# Substitutions in a minibinder against a bacterial nucleotidyltransferase domain protein

The target is a bacterial nucleotidyltransferase domain protein with the sequence: MKTVNEDSLQEITHRLVEVFHPEQVILFGSYAWGTPTADSDVDVMVIVPESDLSDYQRAVLGHRSLSGLGIPKDVIVRTRAEFDALREVRASLEYKIARQGRVLYDQRQSATRAELAHQSTT

The starting minibinder has the sequence: QRKRDGGFTDEELREIHRRRIEKLFRNFLLLRREFGGERATRSLTRAYRRRKRMYTELYEDFFNQ

Modelled complex:
Amino acid sequence: MKTVNEDSLQEITHRLVEVFHPEQVILFGSYAWGTPTADSDVDVMVIVPESDLSDYQRAVLGHRSLSGLGIPKDVIVRTRAEFDALREVRASLEYKIARQGRVLYDQRQSATRAELAHQSTT
Amino acid sequence: QRKRDGGFTDEELREIHRRRIEKLFRNFLLLRREFGGERATRSLTRAYRRRKRMYTELYEDFFNQ
Repeated sequence: MKTVNEDSLQEITHRLVEVFHPEQVILFGSYAWGTPTADSDVDVMVIVPESDLSDYQRAVLGHRSLSGLGIPKDVIVRTRAEFDALREVRASLEYKIARQGRVLYDQRQSATRAELAHQSTT
Repeated sequence: QRKRDGGFTDEELREIHRRRIEKLFRNFLLLRREFGGERATRSLTRAYRRRKRMYTELYEDFFNQ
């Protein structure tokens, strides 16, 4: 069955963690903040600490990592620095993901809001 | 003003948006070549159009308020 559910999200998360070893995997788009339909893609942001990969190389790995699941998907891979550069910009997707995204995986399991709040007070 | 939103001016934000759209399109074309096939091409095209729309709507909502 090609239904997007908690088992699907867990499988997606496991695959992305194995490939990217990220700090976080965050669900966004209609499955996080909208009303998904049968045609909705699973939109996932993968945040890695650092990367030597080009945007193209990241996109290839992201697409390949979820091959064979039969689920429409869109995977965005950003470094922590790239994501944080835009997270306070209201016109950005990163702003919306930071506030309304659903965290599927967090490397530290309890990364504190204190670290994020400190960055936002300046 | 130079520090308008998240430390960026309106002009800087427009440039960031423009470059994101350019990069999105370039990656789409390269991915389409890499993953060939009718189903993969359809899936990639759909994802490209959705992400382009998402970026554009966020941009327009911000500057049209």

All structures and effects on binding described here are computed predictions, not measurements.

## The first helix and the target's acidic patch

The substitution p.Ile16Leu, in the binder's first helix, is expected to enhance affinity. Isoleucine only grazes target Leu86, whereas leucine packs against it, perhaps because branching farther from the backbone suits this hydrophobic neighbour. This variant becomes the baseline.

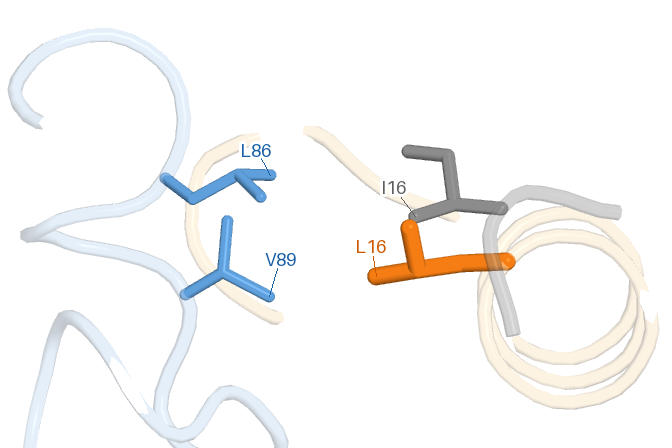
Close-up of p.Ile16Leu with target Leu86 and Val89, showing the old side chain in gray, the new one in orange and target residues in blue. Each close-up shows one of several predicted models, with close polar atoms joined by dashes; the discussion ignores those that don't recur across predictions.

With p.Arg50Tyr, in the second helix, computed binding goes down. Arginine forms salt bridges with target Asp41 and Asp43; tyrosine instead rests against Asp43 and hydrogen-bonds to the backbone of target Ser30. Binder Arg51 also loses a hydrogen bond to the backbone of target Val75. A neutral ring seems a poor exchange for charge pairing, and Arg50 stays.

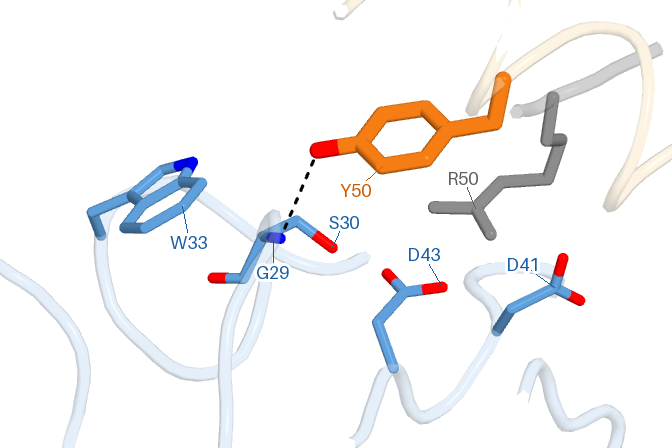
The p.Arg50Tyr site with target Ser30, Asp41 and Asp43.

Next door, p.Arg51Glu is predicted to be very harmful. Arginine pairs with target Asp74, hydrogen-bonds to the Val75 backbone and lies against Ile76. The variant cannot be placed reliably on the target, so repulsion from Asp74 is only a plausible explanation. The baseline stands.

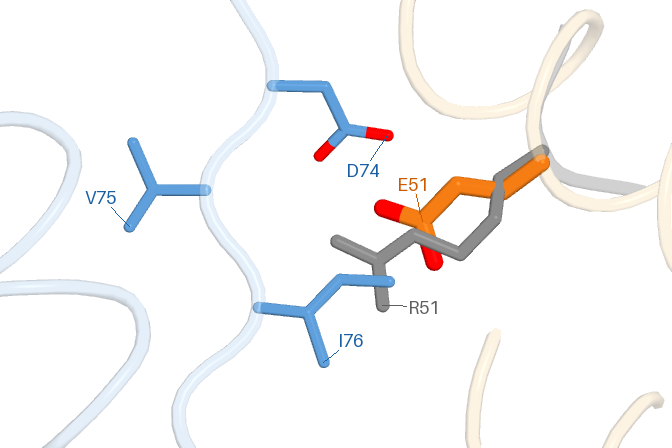
The p.Arg51Glu site with target Asp74, Val75 and Ile76.

## The target helix around Val60 and the strand at Arg78

The modelled interface improves with p.Glu34His, in the first helix. Glutamate hydrogen-bonds to target Tyr56 and forms a salt bridge with Arg64. Histidine hydrogen-bonds to both and also packs against target Val60, suggesting that a polar ring suits this mixed surface. His34 enters the baseline.

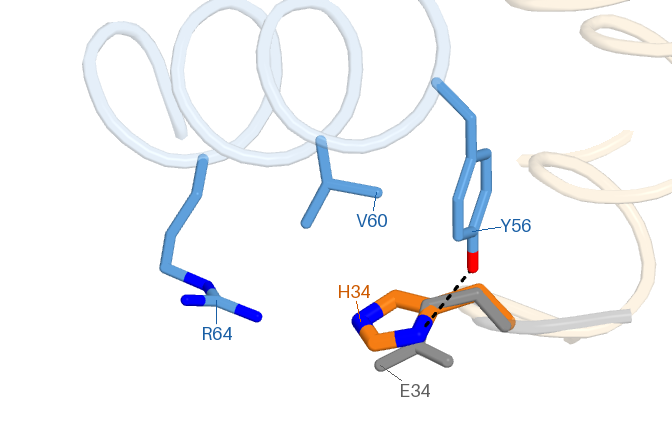
View of p.Glu34His with target Tyr56, Val60 and Arg64.

Combining p.Leu13Ile and p.Arg20Glu in the same helix leaves computed binding about level. Either residue at position 13 only brushes target Val89 and Ala91. Arg20 pairs with target Glu94 but sits near the like-charged target Arg78; glutamate pairs with Arg78 instead, while binder Lys23 now approaches that positive charge. The electrostatic changes may cancel, and neither substitution is kept.

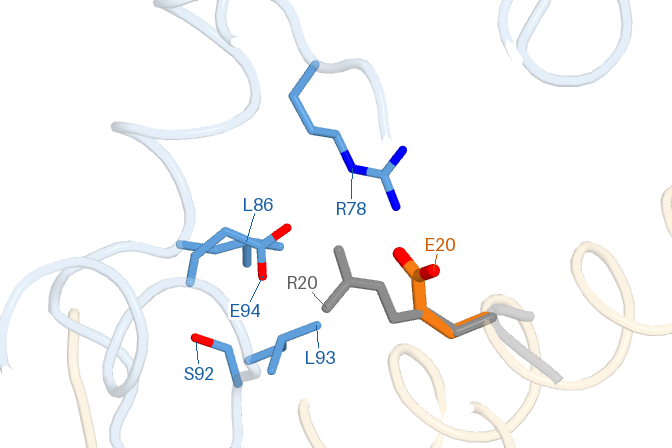
View of p.Arg20Glu with target residues including Arg78 and Glu94.

A variant carrying p.Phe8Tyr and p.His34Glu is expected to be a much weaker binder. In the binder's N-terminal loop, Tyr8 keeps phenylalanine's contact with target Val89 but loses Leu86. The restored Glu34 scarcely reaches target Tyr56, Val60 and Arg64. The earlier comparison at position 34 suggests that the reversal contributes, but its share is unknown. Both substitutions are discarded.

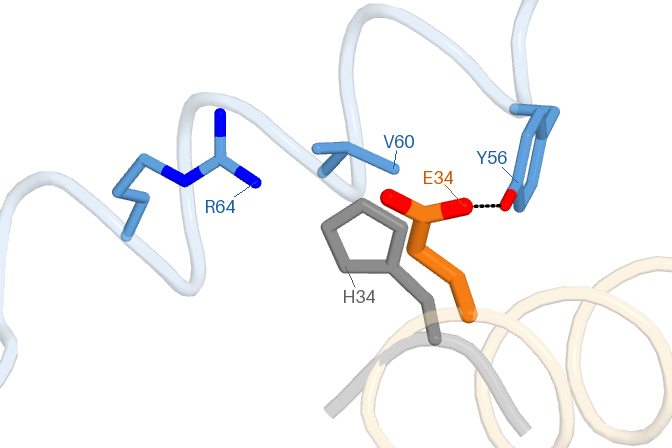
The p.His34Glu site with target Tyr56, Val60 and Arg64.

## The second helix, from target Asp74 to Lys96

Computed binding falls steeply with p.Arg51Asn. No dependable bound arrangement emerges, so there are no new contacts to interpret. A short, neutral amide presumably cannot replace arginine's salt bridge to target Asp74 and its packing against Ile76. Arg51 remains.

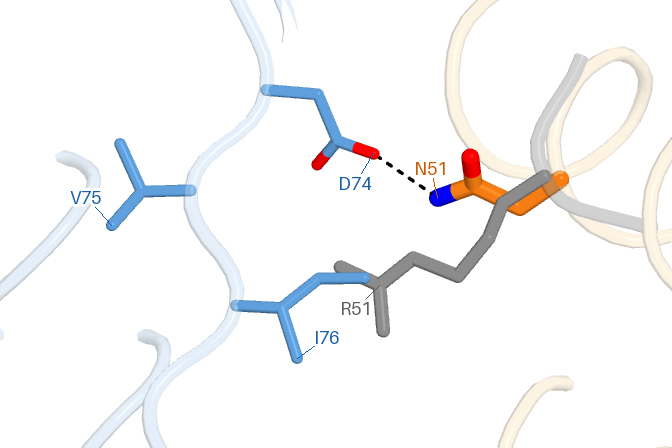
Close-up of p.Arg51Asn with target Asp74, Val75 and Ile76.

Farther along the helix, p.Leu58Phe is expected to reduce affinity. The ring retains leucine's contact with target Leu93 and adds Lys96, while binder Leu16 loses its packing against target Leu86. Extra bulk may shift how the binder sits, although the contacts do not establish this. The baseline is unchanged.

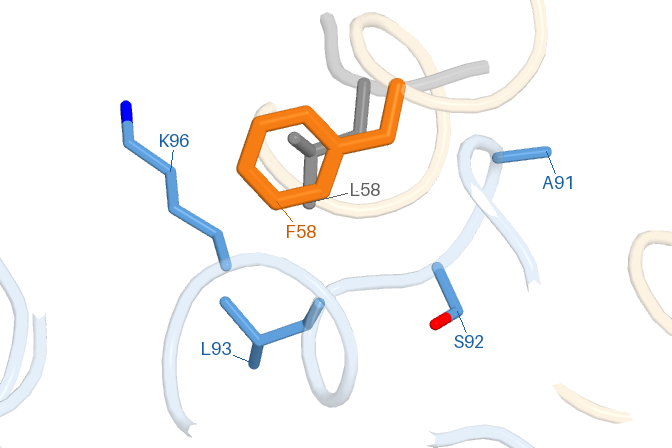
Close-up of p.Leu58Phe with target Ala91, Ser92, Leu93 and Lys96.

With p.Arg51Leu, the modelled interface deteriorates sharply. Leucine lies against target Asp74 and Ile76 but cannot form the salt bridge. Taken with the glutamate and asparagine variants, this implies that the position needs a long, positively charged side chain, and arginine is retained.

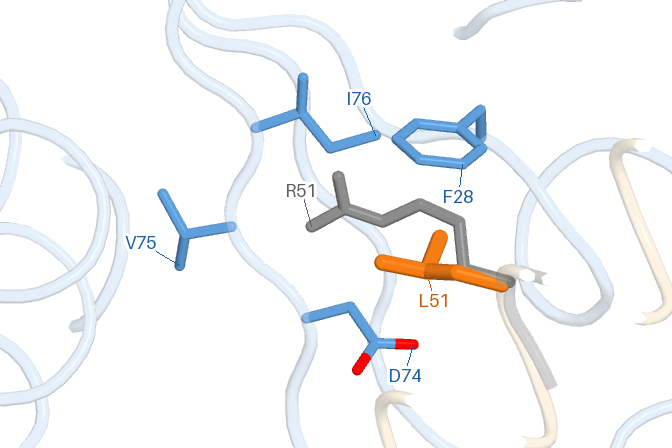
The p.Arg51Leu site with target Phe28, Asp74, Val75 and Ile76.

## The target's Ala91 loop and His63 surface

The second-helix substitution p.Tyr59Trp is predicted to be harmless, though without benefit. Both aromatic residues merely skim target Ala91, so the larger ring apparently finds little to engage. Binder Asp5 loses a hydrogen bond to the Ala91 backbone at no evident cost. Tryptophan is not adopted.

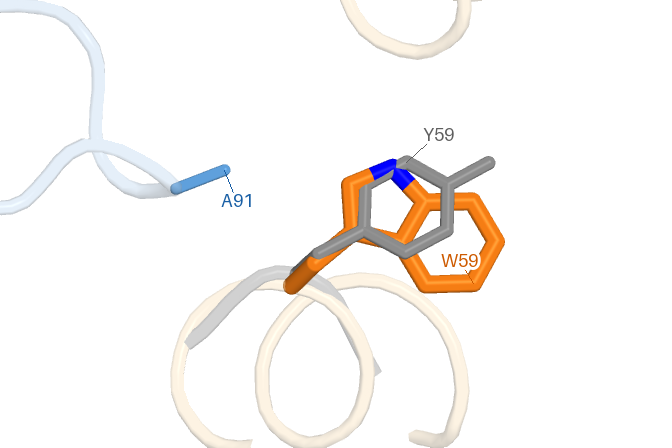
View of p.Tyr59Trp with target Ala91.

In the first helix, p.Phe35Ile is expected to reduce affinity greatly. Phenylalanine spans target Val60 and His63, whereas isoleucine reaches only His63, and binder His34 loses its hydrogen bond to target Arg64. The branched side chain may both cover this surface poorly and disturb its neighbour. Phe35 stays.

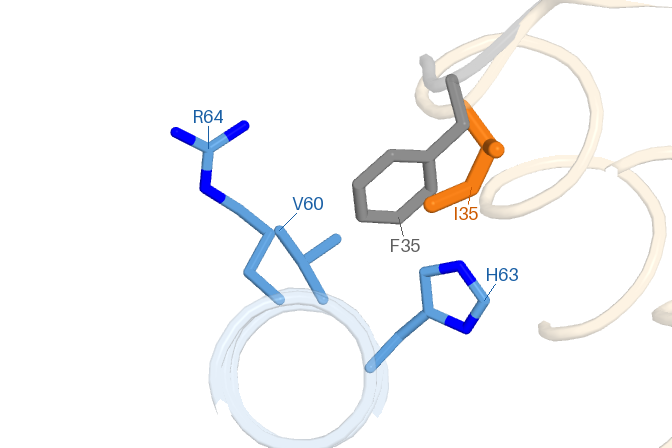
View of p.Phe35Ile with target Val60, His63 and Arg64.

Together, p.Leu44Ile and p.Phe62Pro in the second helix lower computed binding. Position 44 remains at the fringe of target His63, and proline keeps phenylalanine's contacts with target Arg90 and Ala91. Although binder Phe63 gains contact with Arg90, binder Asp5 loses its salt bridge and backbone hydrogen bond to that residue, along with its packing against target Val89. Proline may distort the helix end, but the substitutions are not separated here, and neither is kept.

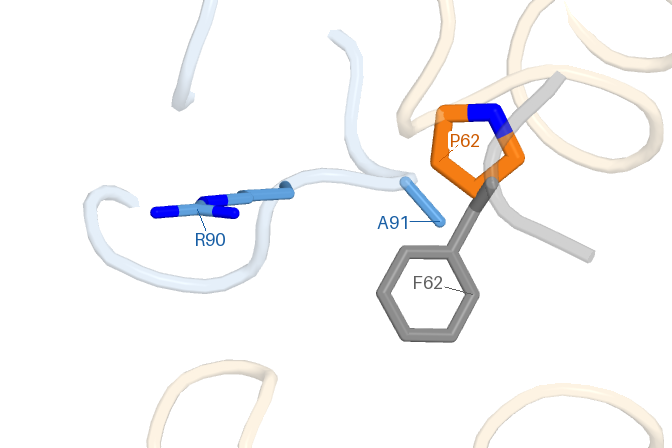
The p.Phe62Pro site with target Arg90 and Ala91.

The variant combining p.Leu58Ile and p.Tyr59Leu is expected to be a stronger binder. Where Leu58 meets only target Leu93, isoleucine also engages Ala91 and Ser92; position 59 still hardly reaches Ala91. Binder Leu13 now settles against Ala91, while binder Leu16 loses its packing against target Leu86. A closer fit along the loop is a reasonable explanation, but the gain belongs to the pair, and both join the baseline.

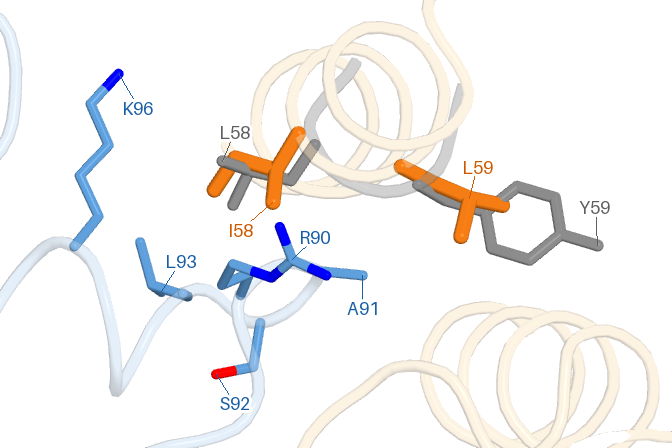
Close-up of p.Leu58Ile and p.Tyr59Leu with target Arg90, Ala91, Ser92, Leu93 and Lys96.

Pairing p.Phe35Tyr with p.Arg51Gln sends computed binding far down. Tyr35 adds a hydrogen bond to target His63, but both it and binder His34 lose their packing against target Val60. Gln51 touches target Asp74 without a salt bridge and gives up Ile76. The result fits the other replacements of Arg51, although the effect of tyrosine alone is unknown. Neither is carried forward.

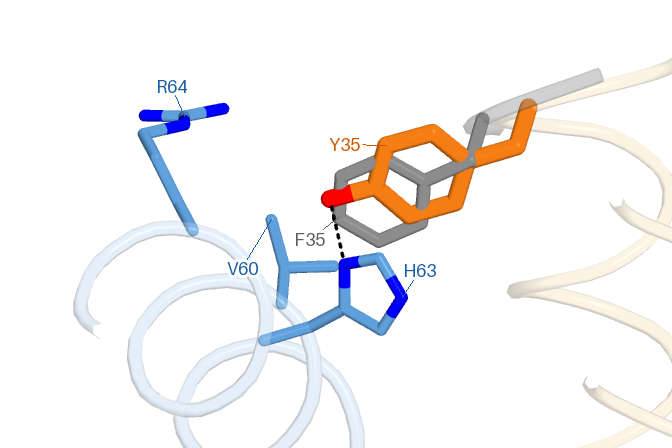
Close-up of p.Phe35Tyr with target Val60, His63 and Arg64.

On its own, p.Phe62Val is predicted to be harmful. Valine still contacts target Arg90 and Ala91, yet binder Asp5 loses its hydrogen bonds to their backbones and its packing against target Val89. Since the proline-containing variant also disturbs Asp5, the aromatic ring may help hold the binder and target loops together. Phe62 is retained.

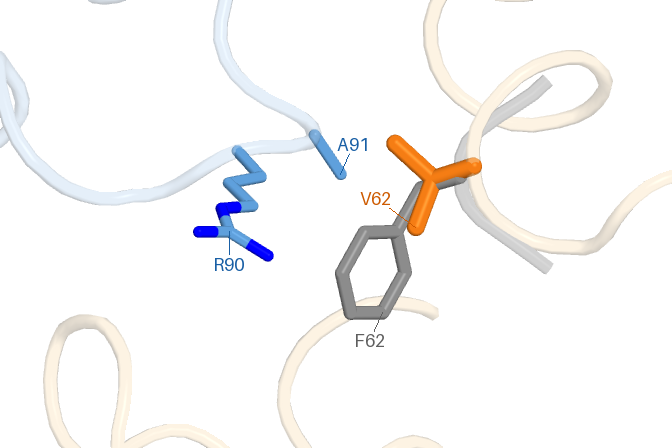
View of p.Phe62Val with target Arg90 and Ala91.

The modelled interface is about as good with p.Ser43Ala, in the second helix. Serine makes only glancing contact with target His63, and alanine has no consistent partner. Binder Leu44 also slips from His63, suggesting that this edge of the binder contributes little. The baseline keeps serine.

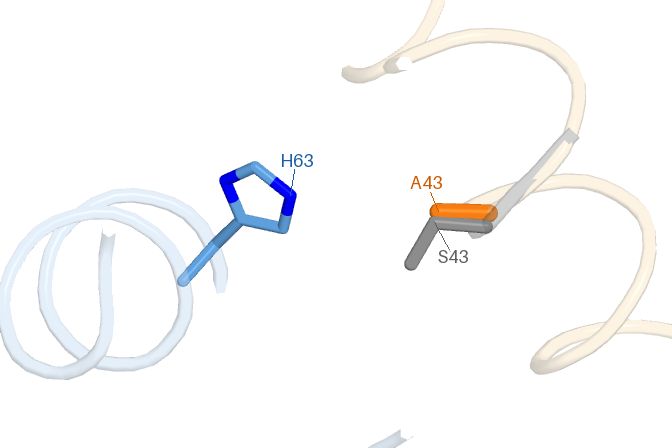
The p.Ser43Ala site with target His63.

## The target's Asp39 loop, Val60 helix and Arg90 loop

Also in the second helix, p.Arg46Tyr leaves predicted affinity essentially unchanged. Both side chains lie against target Asp39 and hydrogen-bond to its backbone. Tyrosine gives up target Pro72 and replaces the salt bridge to Asp41 with packing. Charge therefore seems less important here than at binder positions 50 and 51, though Arg46 stays in the baseline.

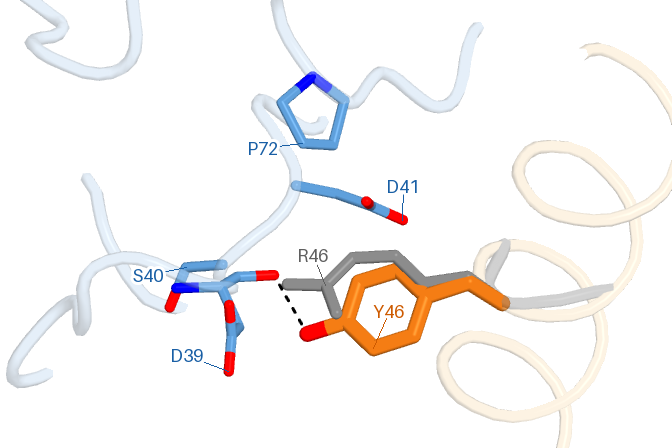
Close-up of p.Arg46Tyr with target Asp39, Ser40, Asp41 and Pro72.

Computed binding goes down with p.Phe35Gly. Removing the ring ends its packing against target Val60 and His63, and binder Leu31, His34 and Leu44 lose contact with target Ala59, Val60 and His63, respectively. Phenylalanine appears to support the whole patch and is kept. The contacts do not clearly explain why the penalty is milder than with isoleucine.

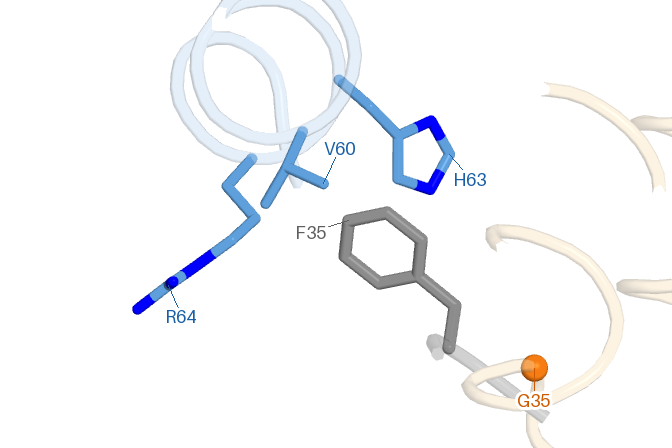
The p.Phe35Gly site with target Val60, His63 and Arg64.

With p.Leu13Phe, the modelled interface deteriorates. Phenylalanine adds target Val89 to leucine's contact with Ala91, and binder Leu16 regains target Leu86. However, binder Asp5 loses Val89, as well as its salt bridge and backbone hydrogen bond to target Arg90. The ring may crowd out these more useful interactions, and Leu13 remains.

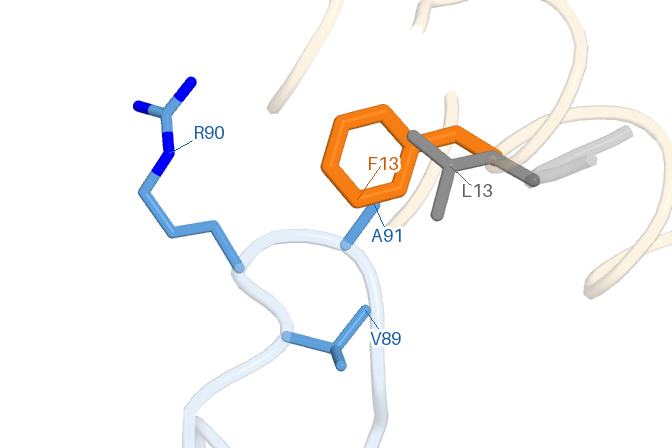
View of p.Leu13Phe with target Val89, Arg90 and Ala91.

## The interface as a whole

The best design carries p.Ile16Leu, p.Glu34His, p.Leu58Ile and p.Tyr59Leu. Its interface is modelled with confidence, and it is expected to be a much stronger binder than the starting design.

Its sequence is: QRKRDGGFTDEELRELHRRRIEKLFRNFLLLRRHFGGERATRSLTRAYRRRKRMYTEILEDFFNQ

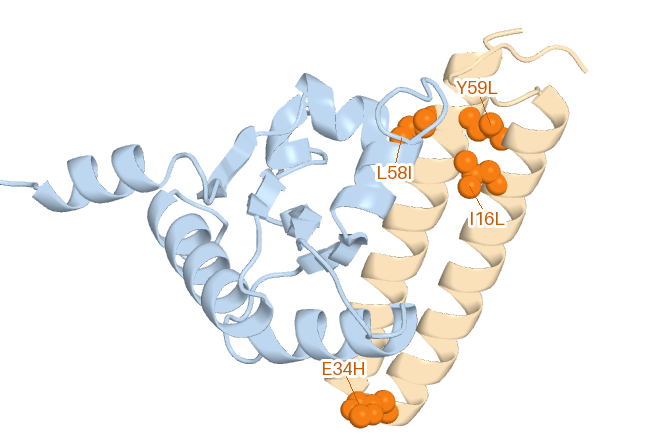
The final complex, with the target in pale blue, the binder in pale orange and the side chains that differ from the start as orange spheres.

The predictions favor a binder that meets the target's acidic residues with positive charge, above all Arg51 against target Asp74, and also Arg50 against target Asp41 and Asp43. Along the target helix bearing Tyr56, Val60, His63 and Arg64, they favor phenylalanine at binder position 35 beside a histidine at 34 that can both pack and hydrogen-bond. Around target residues 86 to 93, they favor medium-sized aliphatic side chains on the binder (Leu13, Leu16, and Ile58 together with Leu59), an aromatic Phe62, and an undisturbed link from binder Asp5 to target Arg90. Binder positions 43, 46 and 59 tolerate the alternatives tried.

The models argue against neutralizing or reversing the charge at binder position 51, placing tyrosine at 50, removing the ring at 35 or 62, and introducing phenylalanine at 13 or 58, where added local contact comes with losses elsewhere in the interface.